A surface that mixes exposed hydrocarbon with charged side chains and open backbone asks a binder to exclude water without stranding polar groups. The site considered here, on an ArsR family transcriptional regulator from Streptosporangiaceae, posed that problem to an antibody Fv.

Target sequence: MSPSSLHPEIHRLEEAGLLLATAVGRSRVLSIDQTHPVVKPLTEILDYLYGPGVIIAEEFGPVSEIELLLIFGSWAARHNGEPGPPPHDIDVLVVGSAKRADVYAAADRAQVRIGLPVNPVLASRRRWQEASDALIRQIKASPTIDLTPIEAGRKERDP

Starting design: VH: EVKLVESGGGLVKPGGSLKLSCAASGFTDEAYPMSWIRQTPEKRLEWVATIYPAEGTTYYPDSVKGRFTISKDNARNTLYLQMSSLRSGDTALYYCTRLGQTPLDDDVWGQGTTVTVSS VL: DVLMTQTPLSLPVSLGDQASISCRSSQSLSYFPFGLSLEWYLQKPGQSPKLLIYKALRLSSGVPDRFSGSGSGTDFTLKISRVEAEDLGVYYCFQRLQNPPTFGSGTKLEIK

Computed backbone of the complex, before any changes:
Amino acid sequence: MSPSSLHPEIHRLEEAGLLLATAVGRSRVLSIDQTHPVVKPLTEILDYLYGPGVIIAEEFGPVSEIELLLIFGSWAARHNGEPGPPPHDIDVLVVGSAKRADVYAAADRAQVRIGLPVNPVLASRRRWQEASDALIRQIKASPTIDLTPIEAGRKERDP
Amino acid sequence: EVKLVESGGGLVKPGGSLKLSCAASGFTDEAYPMSWIRQTPEKRLEWVATIYPAEGTTYYPDSVKGRFTISKDNARNTLYLQMSSLRSGDTALYYCTRLGQTPLDDDVWGQGTTVTVSS
Amino acid sequence: DVLMTQTPLSLPVSLGDQASISCRSSQSLSYFPFGLSLEWYLQKPGQSPKLLIYKALRLSSGVPDRFSGSGSGTDFTLKISRVEAEDLGVYYCFQRLQNPPTFGSGTKLEIK
């Protein structure tokens, strides 16, 4: 065997089928075999750490008067363990009295960074609490991801 | 306005069966997830079952899986817990609940119905 | 299952005292980017449990500001700055990040 491998562990991953290698000039370019059975669990971990949730929370953070910020729909379902195809967009519920222009601007900024459409839905606190329409009822009955910012109370510790 | 009223508790022998009911009123969203939570005589709280009525998906802890079945009749807005193969460890006050899924949603608990499993 | 360990199991106090109740989970209840899946409930005698604190840190609607929550990861604390008679009962911590949802064993706050 003519060993050109710099790392025995990379070679083992190639033989297990997790890594695919191609030659590009004088280098080897490695990629993940998307059909490998461990890729889904690894992708779920990476999405948890670096995924669209972080970006949406950051871009909506400056928007005043948000009382509840949720991801719903297929992205939330996949994140909560329901099987299905990869989501093609991200549905975001914005509850409160935030200005429509500010919400749509935040969604547009998030879309640019994520590379998927970010579809905001605005609802008043009353619309959410009364749940008199079909969409709010469907969201309440389905998995969601809560991105509403939490203010730590540690700065207001005991006097 | 939202109320949960449990019924169907009583005294049963080990190995027996019992069906609990929970009547819900004041709800505008009959598909909201609902749960049974029990409180033992030692005052411990234990989750027993959850149903997501829109999909019909149900969840149970291992301690009751295969013995208990949660269901909901959406037309009657009534939650059920069918219990079988009851053991003395199932003796508890059984609460019907709708736990809030967000900070804007209130928790709703019934007053509970007592199940006593005694030989 | 996520084990929720509360200490103390019984906390005798005088009215006006500070009280501090600890909850430790066997797994982290933090999830990225903002999640803290810890709730505190109070069950007063003869009543069903009532939510006091959610996301470890935030007071539920109508809860007096003498209550506070703190902590992250696996260690959480509920404090009462000045205990009143209406605060007596059993306090439970609760997690629903991991299935199955689990409660702590409870801390009974009672008069000396």

All structures and effects on binding were predicted by computation, and none was measured. Numbering is sequential along each chain; antibody residues are marked heavy or light, and unmarked residues belong to the target.

The first mutant combined light P33Y and G35N. The proline had rested against Val54 and Leu147, while the glycine had no steady partner. The modelled interface improved, and this became the working design. The tyrosine lay against Ala57 and Glu58, the asparagine grazed the loop around Leu147, and light Phe32 gained Ile145 and Leu147. Broader coverage probably helped, though neither mutation was tested alone.

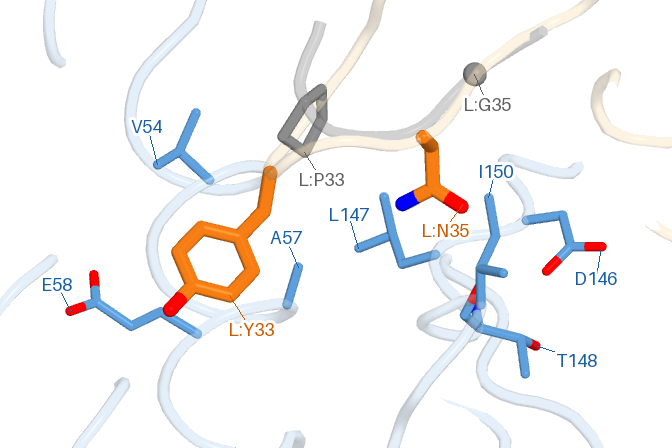
Light P33Y and G35N near Val54, Ala57, Glu58 and Leu147, with old side chains gray, new ones orange and target residues blue. Throughout, dashed lines are the polar contacts of just the one model drawn; the text follows the consensus of the predictions, so the two can differ.

Heavy A54T altered a residue that brushed Ala141, and the accompanying light F32L replaced a ring seated among Tyr50, Gly53, Val54, Ile145 and Leu147. The pair was expected to reduce affinity sharply. The pose shifted, and the leucine retained only Tyr50. It probably could not span this hydrophobic patch, although the threonine may have shared the blame.

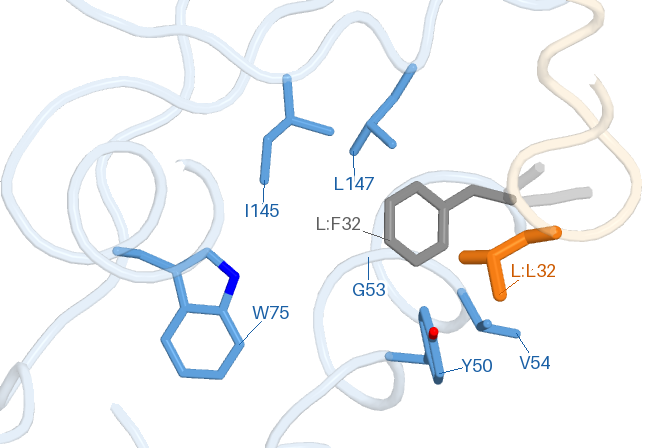
Light F32L with Tyr50, Gly53, Val54, Trp75, Ile145 and Leu147.

In heavy Y52E, an acid replaced the tyrosine lying against Pro143. The modelled interface deteriorated greatly. The glutamate found no stable partner, and the antibody moved, losing packing against Lys140, Leu70 and Trp128. Aromatic rings pair well with proline, so the tyrosine may have anchored the pose.

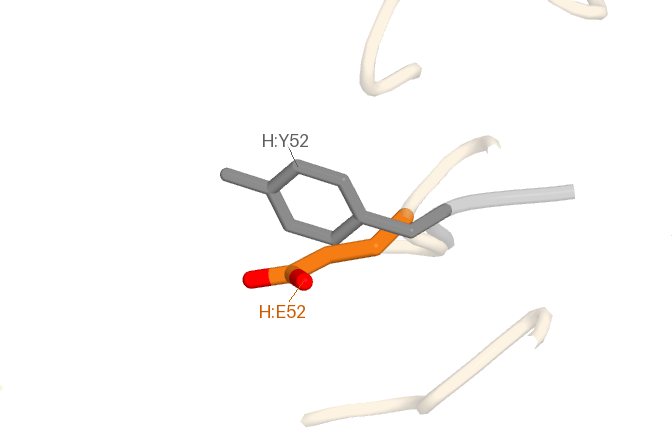
Heavy Y52E, with the old binder laid onto the new pose.

Heavy E55S shortened an acidic side chain that only skirted Glu82. This mutation was expected to enhance affinity and was carried forward. The serine hydrogen-bonded to Glu82, while heavy Tyr32 gained a hydrogen bond to Lys140 and heavy Ala54 a backbone bond to Ala141. Replacing a repelling carboxylate with a small donor plausibly let CDR-H2 settle against the target.

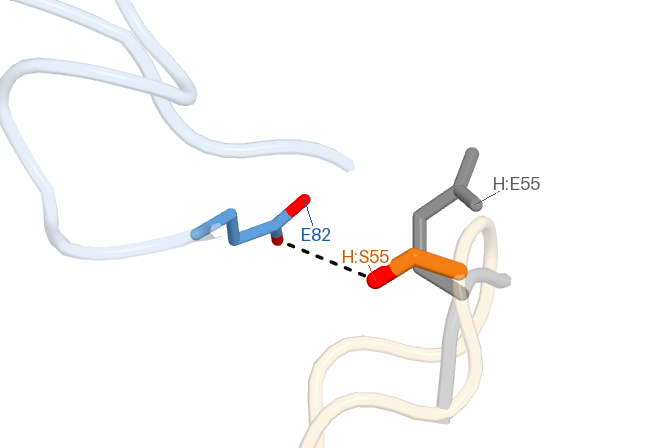
Heavy E55S beside Glu82.

The next mutant joined heavy A31F, at the fringe of Lys140 and Ala141, with light Y33F, where tyrosine covered Val54, Ala57 and Glu58. Predicted affinity hardly moved, and neither mutation was kept. Heavy Phe31 met Arg137 and formed a backbone hydrogen bond with Ala141, while light Phe33 retained Ala57 and Glu58. Packing lost elsewhere, at Trp75 and Asp146, may have offset the gains.

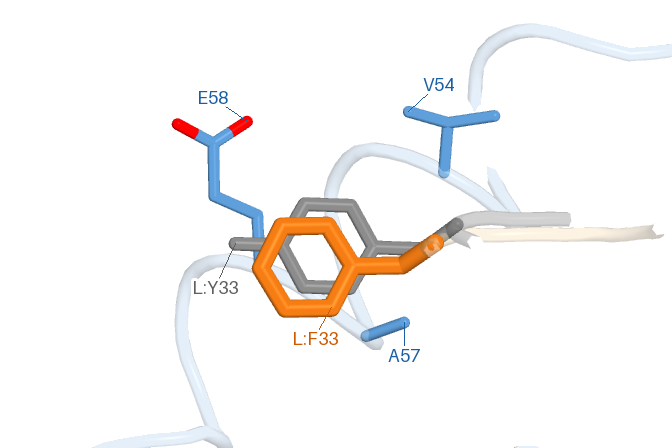
Light Y33F with Val54, Ala57 and Glu58.

Heavy A54M and light L36M replaced the alanine bonded to Ala141 and a leucine touching Ile150. The modelled interface deteriorated. In the shifted pose, heavy Met54 still touched Ala141 but lacked the backbone bond, and light Met36 had no steady contact. Both enlargements of heavy Ala54 had thus accompanied losses, suggesting limited room, though neither was isolated.

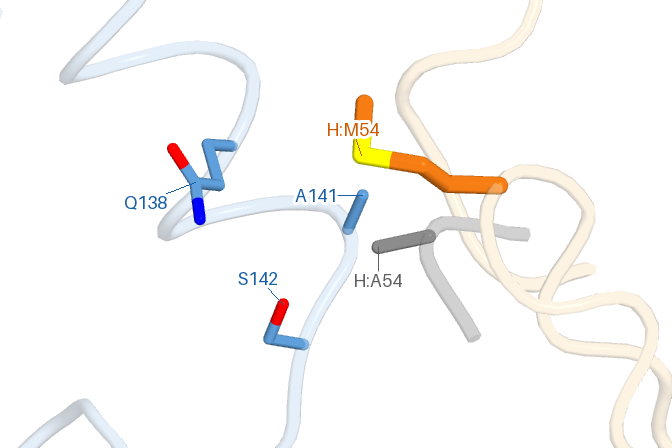
Heavy A54M near Gln138, Ala141 and Ser142.

Heavy E30Q and P53L changed a glutamate grazing Ala131 and a proline resting on Ala141. Expected affinity stayed about level, so the working design stood. The glutamine packed against Ala131 and the leucine's backbone bonded to Ala141, but heavy Gln101 lost its hydrogen bond to Ser142, perhaps an even trade.

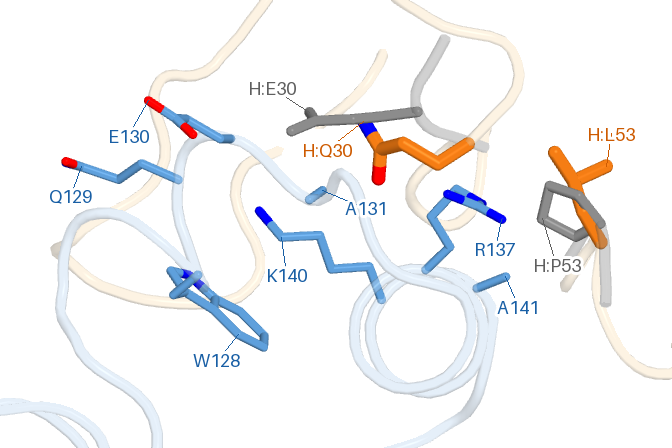
Heavy E30Q and P53L near Ala131, Arg137, Lys140 and Ala141.

The proline replaced in heavy P103E had made only glancing contact with Leu68 and Asp146. The modelled interface was no better or worse, and the mutation was set aside. Glutamate reached Leu68 and Thr148, but its charge lay near Asp146, which may have cancelled the benefit.

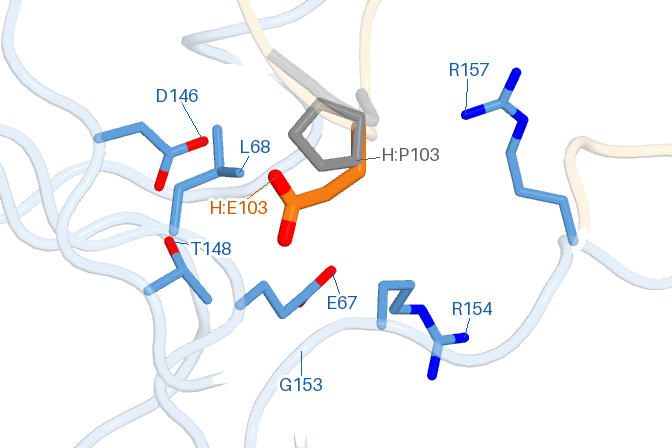
Heavy P103E with Leu68, Asp146 and Thr148.

Heavy Q101I and D105Y followed, also in CDR-H3. The glutamine had hydrogen-bonded to the Ser142 backbone, and the aspartate had held Trp128 by a hydrogen bond and Lys140 by a salt bridge. Together they were expected to reduce affinity severely. No reliable pose emerged, so new contacts could not be assigned. Losing these polar links was a likely cause, though their separate importance remained unknown.

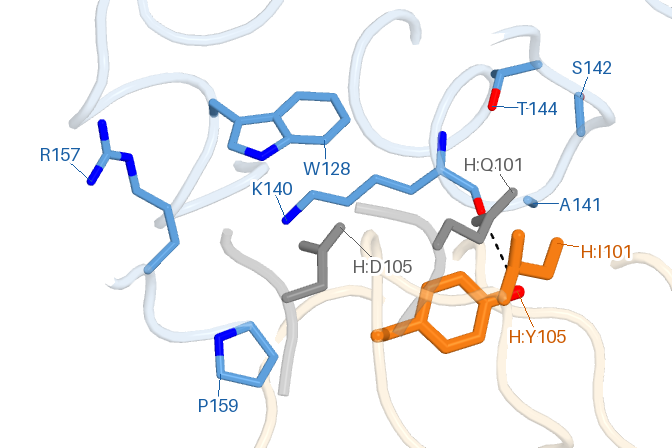
Heavy Q101I and D105Y with Trp128, Lys140, Ser142 and Thr144.

Heavy P103M revisited the proline beside Leu68 and Asp146, together with light S61A at a serine without a steady partner. The modelled interface held level, and the pair was dropped. The methionine touched Gly153 and bonded through its backbone to Arg157, which the alanine also met. Contacts so near the target's possibly mobile terminus may have been worth little.

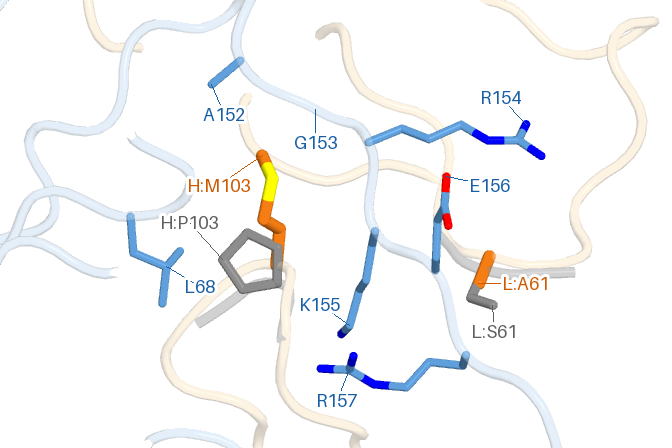
Heavy P103M and light S61A near Leu68, Gly153 and Arg157.

Heavy D107Q and light Q98N altered two residues with no consistent hold on the target. The pair was expected to enhance affinity and entered the working design. Neither new residue engaged the target, but heavy Tyr52 gained Asn80, heavy Ala54 gained Ser142, and heavy Gln101 bonded to the Thr144 backbone, while heavy Asp105 lost packing against Trp128. Direct contacts did not explain the result; the loops may have adjusted indirectly.

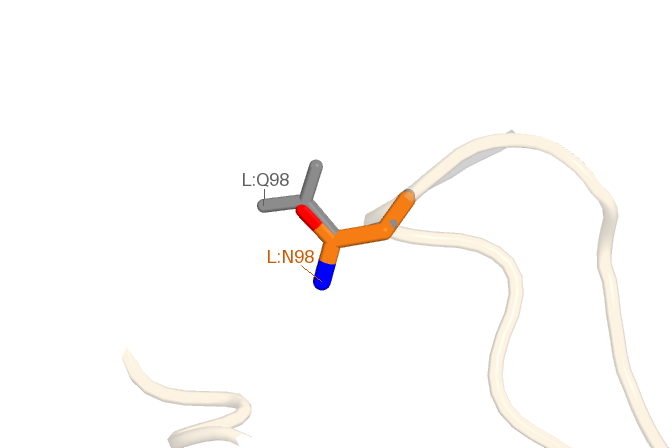
Light Q98N, with the old binder superimposed on the new pose.

In CDR-H1, heavy A31D and P33V replaced residues that both skimmed Lys140 and Ala141, the alanine also brushing Arg137. The modelled interface improved, and both were retained. The aspartate lay against Arg137 and made a backbone bond with Ala141, and the valine packed against Ala141, although heavy Tyr32 lost its bond to Lys140. Phenylalanine had earlier made the aspartate's contacts without net gain, so complementary charge or the valine may have mattered.

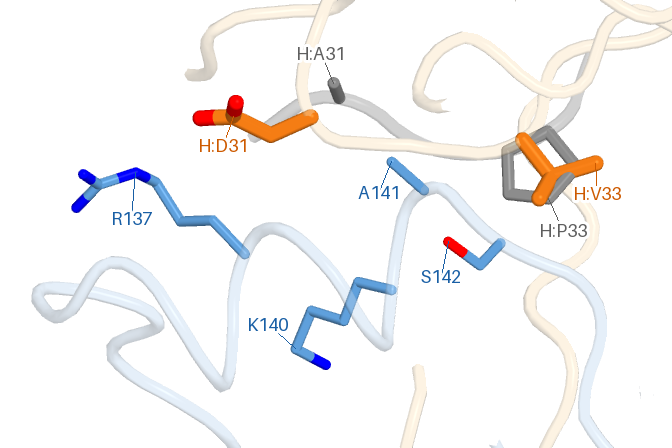
Heavy A31D and P33V with Arg137, Lys140, Ala141 and Ser142.

Light S30F and F34Y changed an unengaged serine and a phenylalanine at the edge of Ile150. Predicted affinity was essentially unchanged, and neither was adopted. The new phenylalanine reached Met1, the tyrosine remained marginal, and heavy Val33 lost Ala141. A contact at the chain's tip probably offered little.

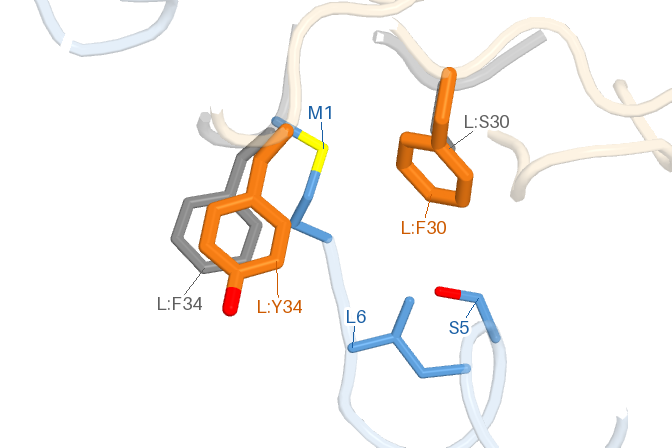
Light S30F and F34Y with Met1, Ser5 and Leu6.

Light Y33F, at the ring facing Ala57 and Glu58, was then paired with light R58V, at an arginine pressed against Arg154. The modelled interface neither improved nor deteriorated, leaving the working design in place. The phenylalanine added Val54 and the valine met Glu156. Relief of charge repulsion may have been balanced by lost packing against Arg154.

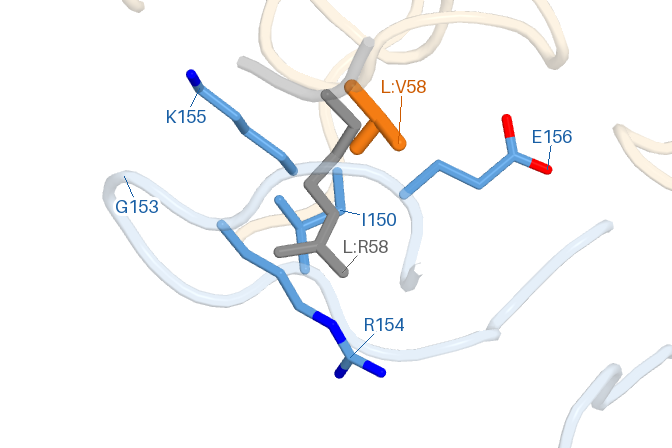
Light R58V near Arg154 and Glu156.

Heavy T57R replaced a threonine hydrogen-bonded to Glu82, alongside light F34Y at the ring grazing Ile150. No appreciable change in affinity was expected, and the pair was not kept. The arginine lay against Glu82 and Pro83 without a salt bridge, the tyrosine still only grazed Ile150, and heavy Tyr59 lost its bond to the Asn80 backbone. Added packing apparently just compensated for lost hydrogen bonds.

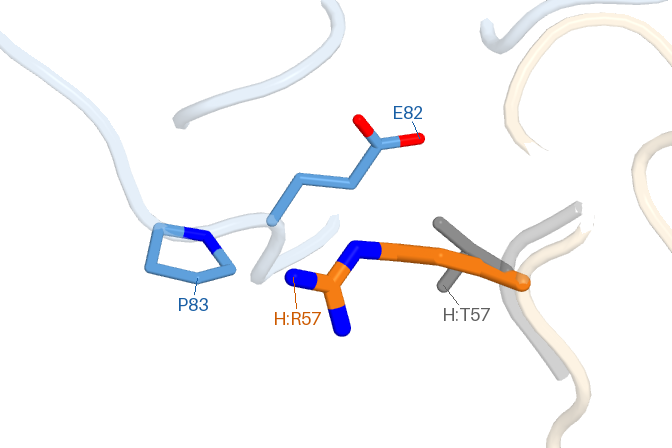
Heavy T57R beside Glu82 and Pro83.

The best design carried heavy A31D, P33V, E55S and D107Q with light P33Y, G35N and Q98N. Its interface was confidently modelled and far better than the starting one.

Final design: VH: EVKLVESGGGLVKPGGSLKLSCAASGFTDEDYVMSWIRQTPEKRLEWVATIYPASGTTYYPDSVKGRFTISKDNARNTLYLQMSSLRSGDTALYYCTRLGQTPLDDQVWGQGTTVTVSS VL: DVLMTQTPLSLPVSLGDQASISCRSSQSLSYFYFNLSLEWYLQKPGQSPKLLIYKALRLSSGVPDRFSGSGSGTDFTLKISRVEAEDLGVYYCFQRLNNPPTFGSGTKLEIK

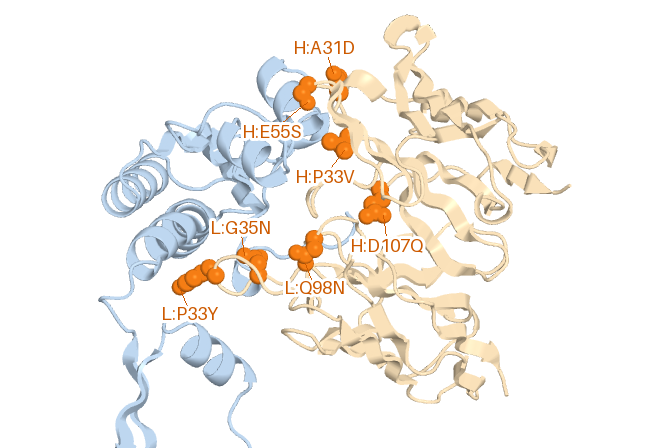
The final complex, with the target pale blue, the binder pale orange and mutated side chains as orange spheres.

Overall, the predictions favored aromatic rings on the nonpolar patches: light Phe32 among Tyr50, Ile145 and Leu147, tyrosine or phenylalanine at light position 33 over Ala57, and heavy Tyr52 against Pro143. Heavy Thr102 and Leu104 covered Leu68 but were never varied. Elsewhere they favored matched polar partners, with heavy Ser55 facing Glu82, heavy Gln101 on the Ser142 and Thr144 backbone, and heavy Asp105 between Trp128 and Lys140, while heavy Asp31, Val33 and a small Ala54 surrounded Ala141. They disfavored acids at heavy positions 52 and 55 and, on the evidence of paired mutations, shrinking light Phe32, enlarging heavy Ala54 or giving up the polar links of CDR-H3. Extra peripheral contacts brought little predicted benefit.